# Fitting a helical minibinder to a CYTH domain protein

The site posed a problem of mixed chemistry. On the target, a CYTH domain-containing protein from Eubacteriales, hydrophobic side chains from strands and helices lay between a polar loop and several charged residues. A 73-residue minibinder, docking mainly through its second helix, had to cover the greasy surface without leaving polar groups buried and unpaired.

Target sequence: MNNILKDLPLEIERKYLISYPDIGMLKQCPRYSSTKITQTYLTNDNATHGMRIRKRGSGNTYTYYKTFKQDITPLKRIEIEDIITADEYNALLKKADPSLQTISKVRHCFMYKEQMFELDIYTFWKDRAILEIELESENDNVYLPPFLNVIKEVTNDLRYRNRALAKNVLSEEI

Starting binder: MKDDEDDERFRRRLEKQLKREKEELKKMLEEAEEKRPKGGDNSEYYYRLIIFVEIMLEYLEFELFLLKEREKQ

Predicted starting complex, target first:
Amino acid sequence: MNNILKDLPLEIERKYLISYPDIGMLKQCPRYSSTKITQTYLTNDNATHGMRIRKRGSGNTYTYYKTFKQDITPLKRIEIEDIITADEYNALLKKADPSLQTISKVRHCFMYKEQMFELDIYTFWKDRAILEIELESENDNVYLPPFLNVIKEVTNDLRYRNRALAKNVLSEEI
Amino acid sequence: MKDDEDDERFRRRLEKQLKREKEELKKMLEEAEEKRPKGGDNSEYYYRLIIFVEIMLEYLEFELFLLKEREKQ
């Protein structure tokens, strides 16, 4: 019980819907990197639907993860992530939720005005992407890069959560 | 392989204990919410603890599943 009293890992995040970006512009930013991410949601008998497994890679090297997320507010969530073996990953695939599609995306990370952004390009979208930024405080300013065509903030739009997109890909006009 | 059986027993005991703790935390939250106009901080504290226990139970479910999968090898 003492471990339960410790602070939970809290993530504060804003999300933006953007037009498909110029990848070349991203590569010119400081601290640019990219990672392929495959994410599969798991079913369980009597718990929340917060568990998923991830495969992250660059080149031919992959690391496998078991990830729990639980929203507290639209801006705040608990996230816990553990590295697992490839064998464990493949075994957990047997628990995949058949109602949710596996998500595949490339995450582009880059710095702009001392802020680290994560830009996700999903395989199911050809003309748009999601820009995310983790903040230290709910009140922090976000300095959106001017070379991105930001359509709207979607932090409070639950339809743009990855789990929601795994069930229903939005194709609204932008 | 035989150490896996001990690991499973430990995890099942922990699962049972966490389910009891969750029910007790739910009672504490209900009591705190009855006093919500004046008791604010305690209700949020118990709510966060319930979330943490739910996280632990979910992890145990998948750990127990993985132990069973190893027995097939």

All structures and binding outcomes here were computed predictions, untested by experiment. In each round, a script edited the working design, meaning the best binder so far.

## Round 1

Binder tyrosine 45 went to glutamate and phenylalanine 62 to leucine. Tyr45 had only grazed target Leu5, whereas Phe62 sat among target Leu42, Asn44, Met51, Leu92 and Lys95. The predicted outcome was no real change in binding, so the starting binder stayed.

Leu62 still reached target Leu42, Met51 and Lys95, while Glu45 remained peripheral. A smaller hydrophobe apparently filled enough of the pocket, although some contacts shifted elsewhere.

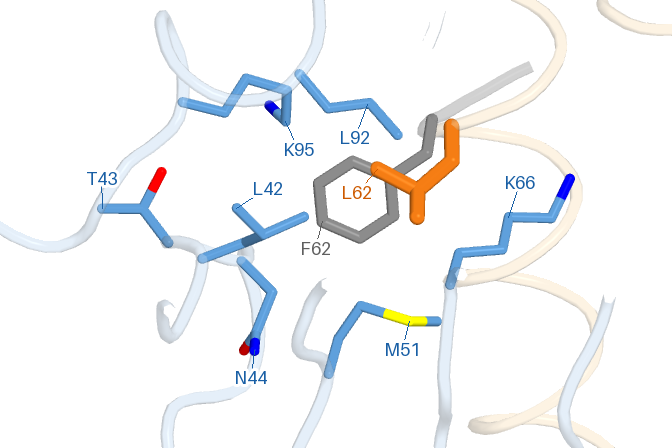
Binder phenylalanine 62 to leucine, with the old side chain gray, the new one orange, and target residues including Leu42, Met51 and Lys95 blue. Only one of the repeated predictions is pictured each time, with dashes for its possible hydrogen bonds; the text counts only contacts that most of the models share.

## Round 2

Binder glutamate 58 went to aspartate and phenylalanine 65 to leucine. Glu58 had hydrogen-bonded to Asn44 in the target's polar loop and lain against Ala47, Met51 and Phe68; Phe65 had covered Ala91, Leu92, Lys94 and Lys95 on a target helix. The prediction classed the pair as affinity-reducing.

No reliable bound arrangement emerged. Losing the broad ring against that helix was a plausible cause, but the edits were not separated.

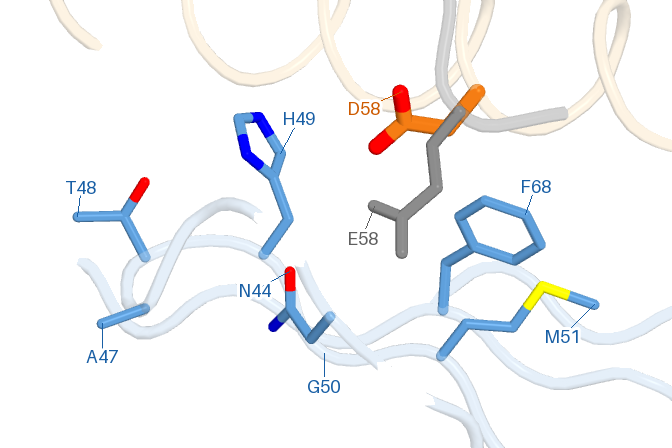
Binder glutamate 58 to aspartate, with target Asn44, Met51 and Phe68.

## Round 3

The binder edits were phenylalanine 52 to tyrosine and isoleucine 55 to glycine. Phe52 had rested on target Ile4 and Leu8, and Ile55 on target strand residues Phe68 and Ile78. Introducing both gave a decline in predicted binding.

The variant's placement was too uncertain to read contacts from. Glycine removed a hydrophobic side chain and generally weakens helices, and in this sequence the tyrosine apparently did not compensate.

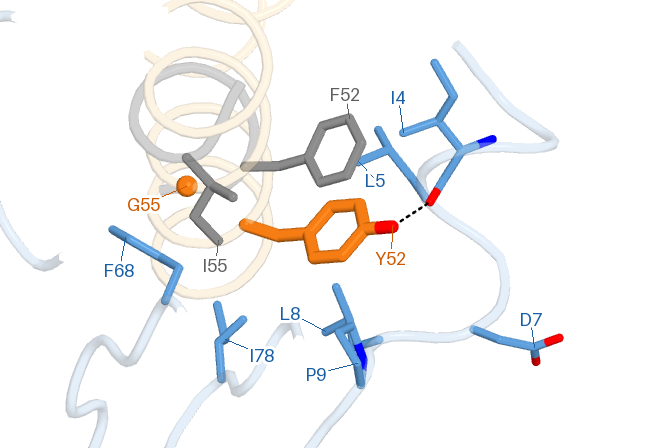
Binder phenylalanine 52 to tyrosine and isoleucine 55 to glycine, with target Ile4, Leu8, Phe68 and Ile78.

## Round 4

Binder phenylalanine 65 went to leucine and leucine 66 to tyrosine. Both had faced the same target helix, Phe65 around Ala91 and Lys95, and Leu66 at Glu88 and Leu92. According to the prediction, this variant bound worse than the working design.

It had no well-defined docking. Shrinking one side chain while enlarging its neighbor may have spoiled the fit between the helices.

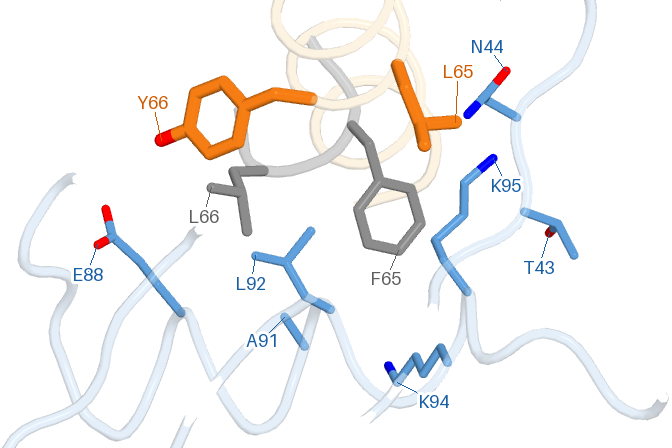
Binder phenylalanine 65 to leucine and leucine 66 to tyrosine, overlaid on the earlier pose beside target Glu88, Leu92 and Lys95.

## Round 5

Binder phenylalanine 52 went to isoleucine and glutamate 61 to leucine. Phe52 had touched target Ile4 and Leu8. Glu61 had met target Asn44, formed a salt bridge with Lys95 and hydrogen-bonded to the backbone of Asp45, despite their like charges. The computed effect on binding was detrimental.

The complex was poorly defined. Leucine could not replace the glutamate's polar bonds, and isoleucine lacked the ring's reach, so either might have mattered.

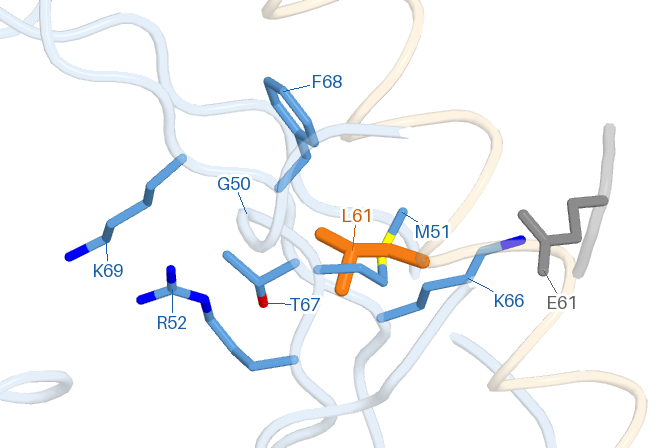
Binder glutamate 61 to leucine, overlaid on the earlier pose, with target Met51, Lys66 and Phe68.

## Round 6

The binder edits were phenylalanine 52 to valine and leucine 66 to tryptophan. The old residues had met target Ile4 and Leu8 at one end of the site, and Glu88 and Leu92 at the other. The modelled outcome was a loss of binding.

No trustworthy contacts could be assigned. Valine may have left a gap, while tryptophan may have crowded the target helix.

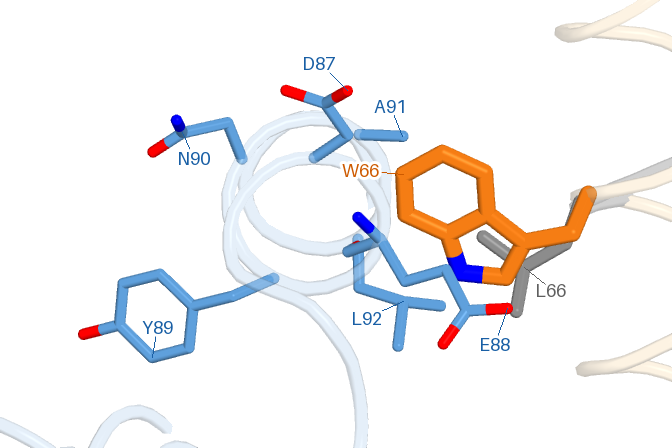
Binder leucine 66 to tryptophan, overlaid on the earlier pose near target Glu88, Ala91 and Leu92.

## Round 7

Binder glutamate 58 went to leucine and phenylalanine 62 to tryptophan. A helical turn apart, both had contacted target Asn44 and Met51. The variant was classed as affinity-reducing in the prediction.

Its position on the target was unresolved. Leucine could not hydrogen-bond to target Asn44 through its side chain, and the indole was perhaps too large for the pocket.

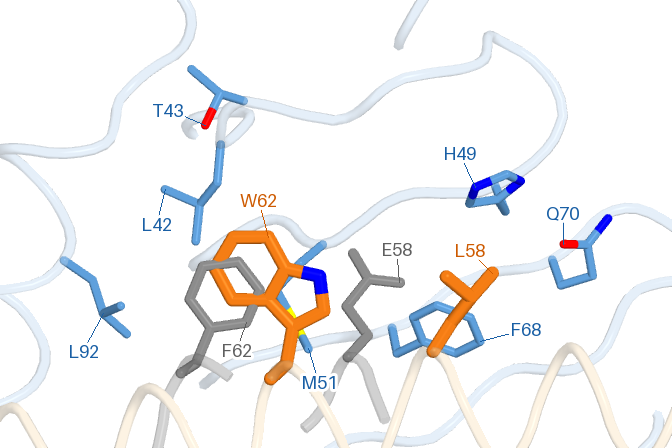
Binder glutamate 58 to leucine and phenylalanine 62 to tryptophan, with target Leu42, Met51, Phe68 and Leu92.

## Round 8

Binder phenylalanine 62 went to proline and glutamate 69 to asparagine. Phe62 had filled the pocket around target Leu42 and Met51; Glu69 had touched target Ala91 and paired with Lys94. Introducing these edits brought a decline in expected binding.

No convincing complex formed in the model. Proline probably disturbed the binding helix, and neutral asparagine could not keep the salt bridge.

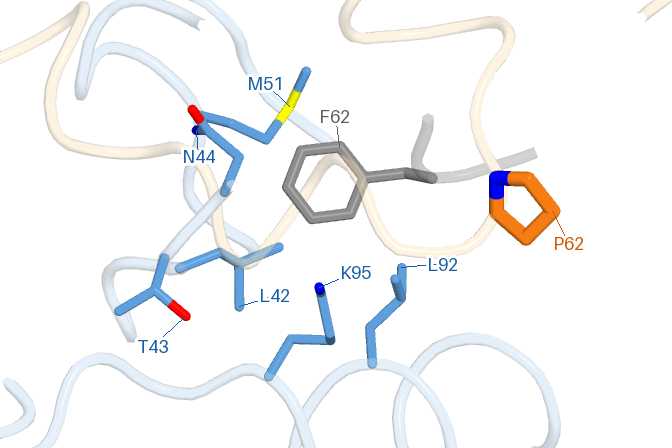
Binder phenylalanine 62 to proline, overlaid on the earlier pose among target Leu42, Met51 and Leu92.

## Round 9

Binder arginine 48 went to isoleucine and tyrosine 59 to methionine. Arg48 had only brushed target Leu8. Tyr59 had lain against target Met51, Lys66, Phe68 and Ile80, hydrogen-bonding to Asp82 and the Ile80 backbone. According to the prediction, the variant bound better, and it became the working design.

Ile48 now packed against target Leu5, and Met59 kept target Met51 and Ile80 without the hydrogen bonds. Added hydrophobic contact and a more flexible side chain over the strands may have outweighed that loss, though neither edit could be credited alone.

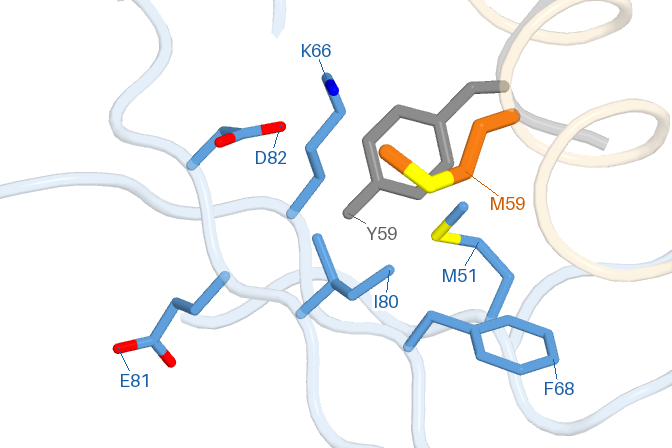
Binder tyrosine 59 to methionine, with target Met51, Lys66, Ile80 and Asp82.

## Round 10

Binder methionine 59 went to valine and phenylalanine 62 to tyrosine. Met59 had rested on target Met51 and Ile80, and Phe62 in the adjoining pocket. The predicted effect on binding was detrimental.

Val59 scarcely reached target Met51 and Lys66, suggesting that it was too short. Tyr62 held the pocket but lost target Asn44, and binder Glu61 also let go of that loop, so the added hydroxyl may have contributed.

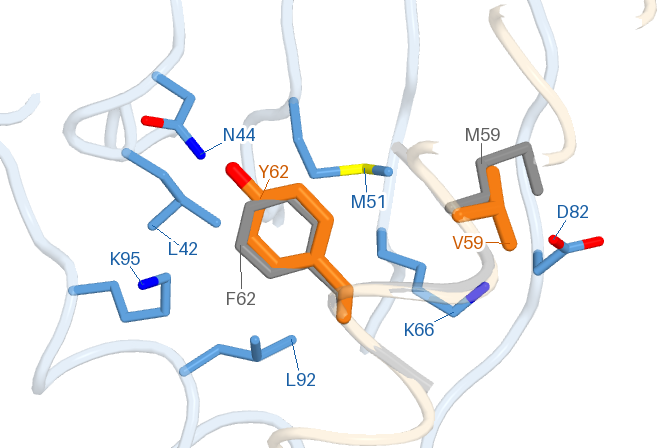
Binder methionine 59 to valine and phenylalanine 62 to tyrosine, with target Leu42, Met51, Lys66 and Leu92.

## Round 11

The binder edits were asparagine 42 to isoleucine and phenylalanine 65 to arginine. Asn42 sat in a loop with no lasting target contact, while Phe65 lay on the target helix carrying Leu92 and Lys95. The computed outcome was a large loss of binding.

The binder could not be placed reliably. Arginine near target Lys94 and Lys95 was the likelier culprit, since it exchanged aromatic surface for a repelling charge, but the loop edit was not excluded.

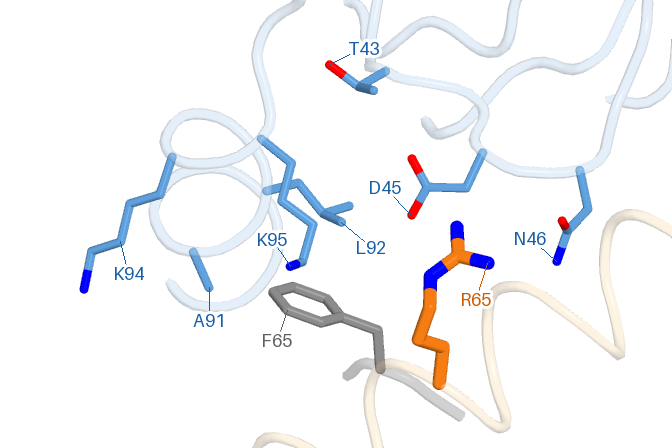
Binder phenylalanine 65 to arginine, with target Leu92, Lys94 and Lys95.

## Round 12

Binder glutamate 54 went to threonine and leucine 66 to tyrosine. Glu54 had skimmed target His49, and Leu66 had met target Glu88 and Leu92. The prediction classed this pair as strongly affinity-reducing.

Docking was again uncertain. As in rounds 4 and 6, an aromatic at binder position 66 accompanied a loss, suggesting limited room, although each case included another edit.

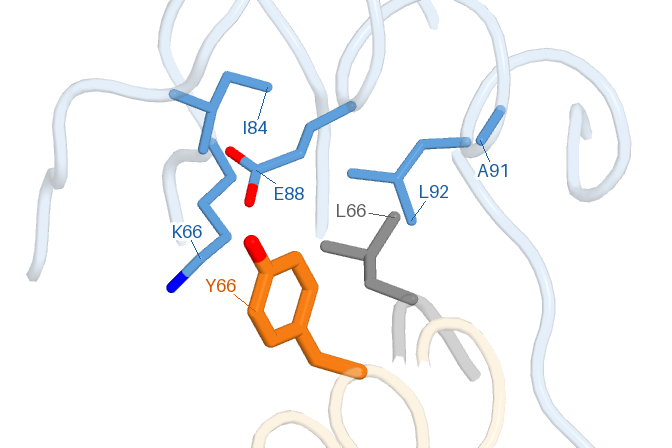
Binder leucine 66 to tyrosine, overlaid on the earlier pose near target Ile84, Glu88 and Leu92.

## Round 13

Binder glutamate 61 went to alanine and glutamate 69 to tyrosine. In this working design, Glu61 had hydrogen-bonded to target Asn46 and the Asp45 backbone, and Glu69 had touched target Ala91 and paired with Lys94. Introducing both produced a steep decline in predicted binding.

No dependable interface remained to inspect. Removing both carboxylates presumably cost polar links to the target's loop and helix together.

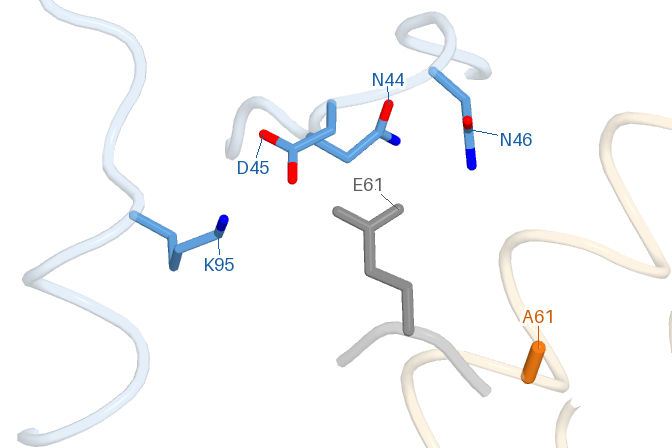
Binder glutamate 61 to alanine, overlaid on the earlier pose beside target Asn44, Asp45, Asn46 and Lys95.

## Round 14

Binder glutamate 58 went to methionine and leucine 66 to lysine. Glu58 had bonded to target Asn44 while lying on Met51 and Phe68; Leu66 had contacted target Glu88 and Leu92. According to the prediction, the variant bound far worse than the working design.

Its bound geometry was unclear. Any attraction between the new lysine and target Glu88 apparently failed to offset the loss of a carboxylate and a compact hydrophobe.

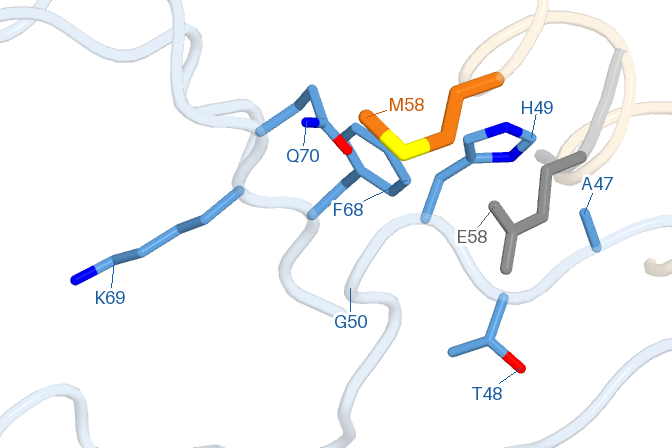
Binder glutamate 58 to methionine, overlaid on the earlier pose, with target Thr48, His49 and Phe68.

## Round 15

Binder leucine 49 went to isoleucine and glutamate 58 to methionine. Leu49 had made only glancing contact with target Ile4, while Glu58 held its hydrogen bond to target Asn44. The modelled effect on binding was severely detrimental.

No credible docking was found. Because the edit at 49 was conservative and peripheral, suspicion fell on position 58, where nonpolar replacements had also accompanied losses in rounds 7 and 14.

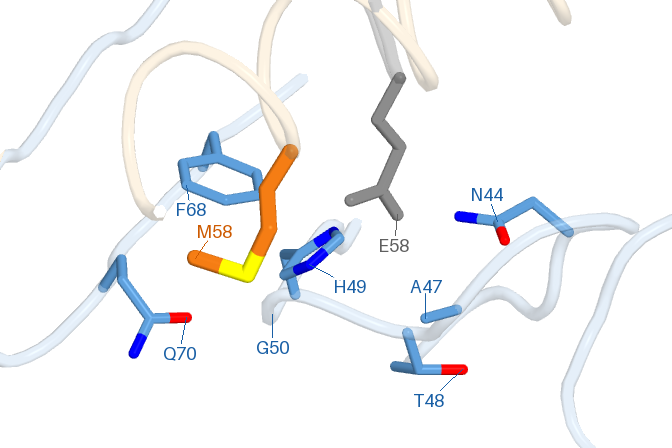
Binder glutamate 58 to methionine, overlaid on the earlier pose, with target Asn44, Thr48 and Phe68.

## Round 16

Binder phenylalanine 52 went to tyrosine and isoleucine 55 to glycine, as in round 3, now alongside Ile48 and Met59. Phe52 had touched target Leu8, and Ile55 target Phe68 and Ile78. The predicted outcome was a large gain in binding, and the variant became the working design.

Tyr52 spanned target Leu8, Pro9, Ile78 and Ile80, while Gly55 hardly touched the surface. Binder Tyr45, Met56 and Met59 gained packing on target Ile4, Ile80 and Lys66, respectively. Binder Glu58 and Glu61 lost some contact with the polar loop.

Removing the side chain at 55 may have let the helix settle toward the strands and made room for the tyrosine. Since the same pair had fared worse earlier, its benefit depended on one or both round 9 edits. Perhaps methionine at 59 allowed an approach that the stiffer tyrosine had blocked.

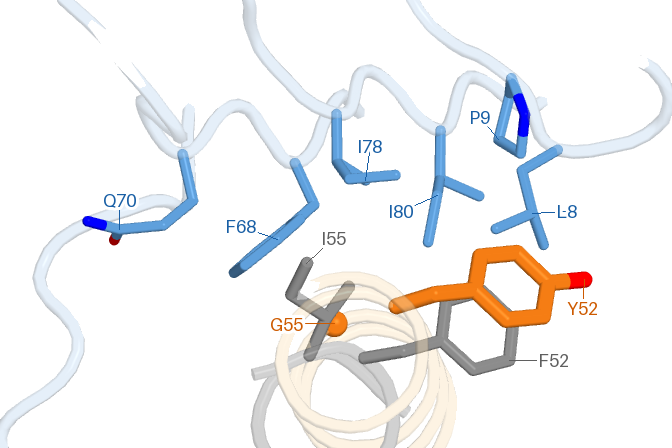
Binder phenylalanine 52 to tyrosine and isoleucine 55 to glycine, with target Leu8, Pro9, Ile78 and Ile80.

## Round 17

Binder glutamate 58 went to aspartate and arginine 70 to glutamine. Glu58 had bonded to target Asn44 and touched Thr48, Met51 and Phe68; Arg70 had formed a salt bridge with target Glu88. The prediction classed the pair as affinity-neutral, and the working design stayed.

Asp58 hydrogen-bonded to target Thr48 instead and kept Met51, while Gln70 only grazed target Glu88. A shorter acid could apparently serve here, and the outer salt bridge seemed dispensable.

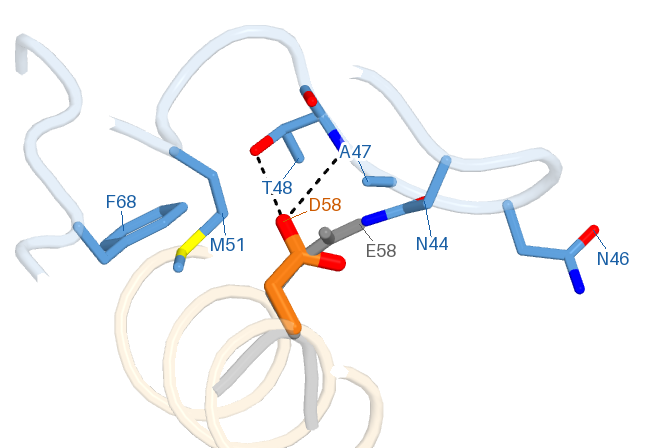
Binder glutamate 58 to aspartate, with target Asn44, Thr48 and Met51.

## The final design and what the target wanted

The best design came from round 16 and was predicted to bind far better than the start. It carried arginine 48 to isoleucine, phenylalanine 52 to tyrosine, isoleucine 55 to glycine and tyrosine 59 to methionine.

Final binder: MKDDEDDERFRRRLEKQLKREKEELKKMLEEAEEKRPKGGDNSEYYYILIIYVEGMLEMLEFELFLLKEREKQ

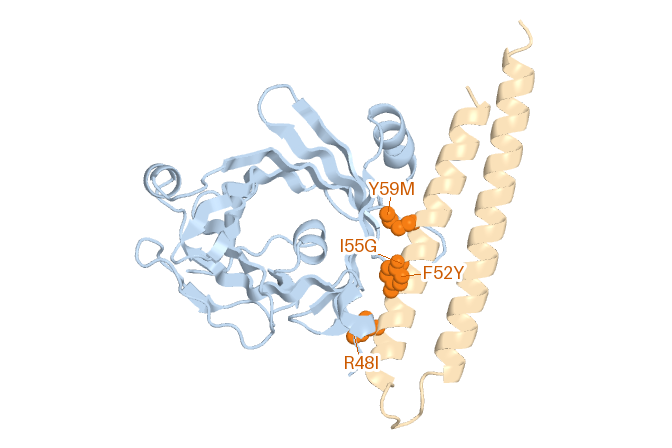
The final complex, with the target pale blue, the binder pale orange and the side chains that differ from the start as orange spheres.

The predictions favored a continuous hydrophobic face along the binder's second helix. That meant an aliphatic residue at 48 against target Leu5 and Ile72, tyrosine at 52 reaching from target Leu8 to Ile80, glycine at 55, and a long, flexible hydrophobe at 59 over the strands. These were favored as a set, since the pair at 52 and 55 helped only with the other pair in place.

Further along the binder, the predictions favored phenylalanine at 62, with leucine tolerated in the starting design, then phenylalanine at 65 and leucine at 66 against target Leu92. They also favored an acid at 58 to bond with the polar loop and, less certainly, keeping the glutamates at 61 and 69. Positions 45 and 70 appeared more forgiving.

The choices to avoid, all inferred from paired edits, were aliphatic replacements at 52, nonpolar residues at 58, valine at 59, proline or larger rings at 62, leucine or arginine at 65, and aromatics or lysine at 66.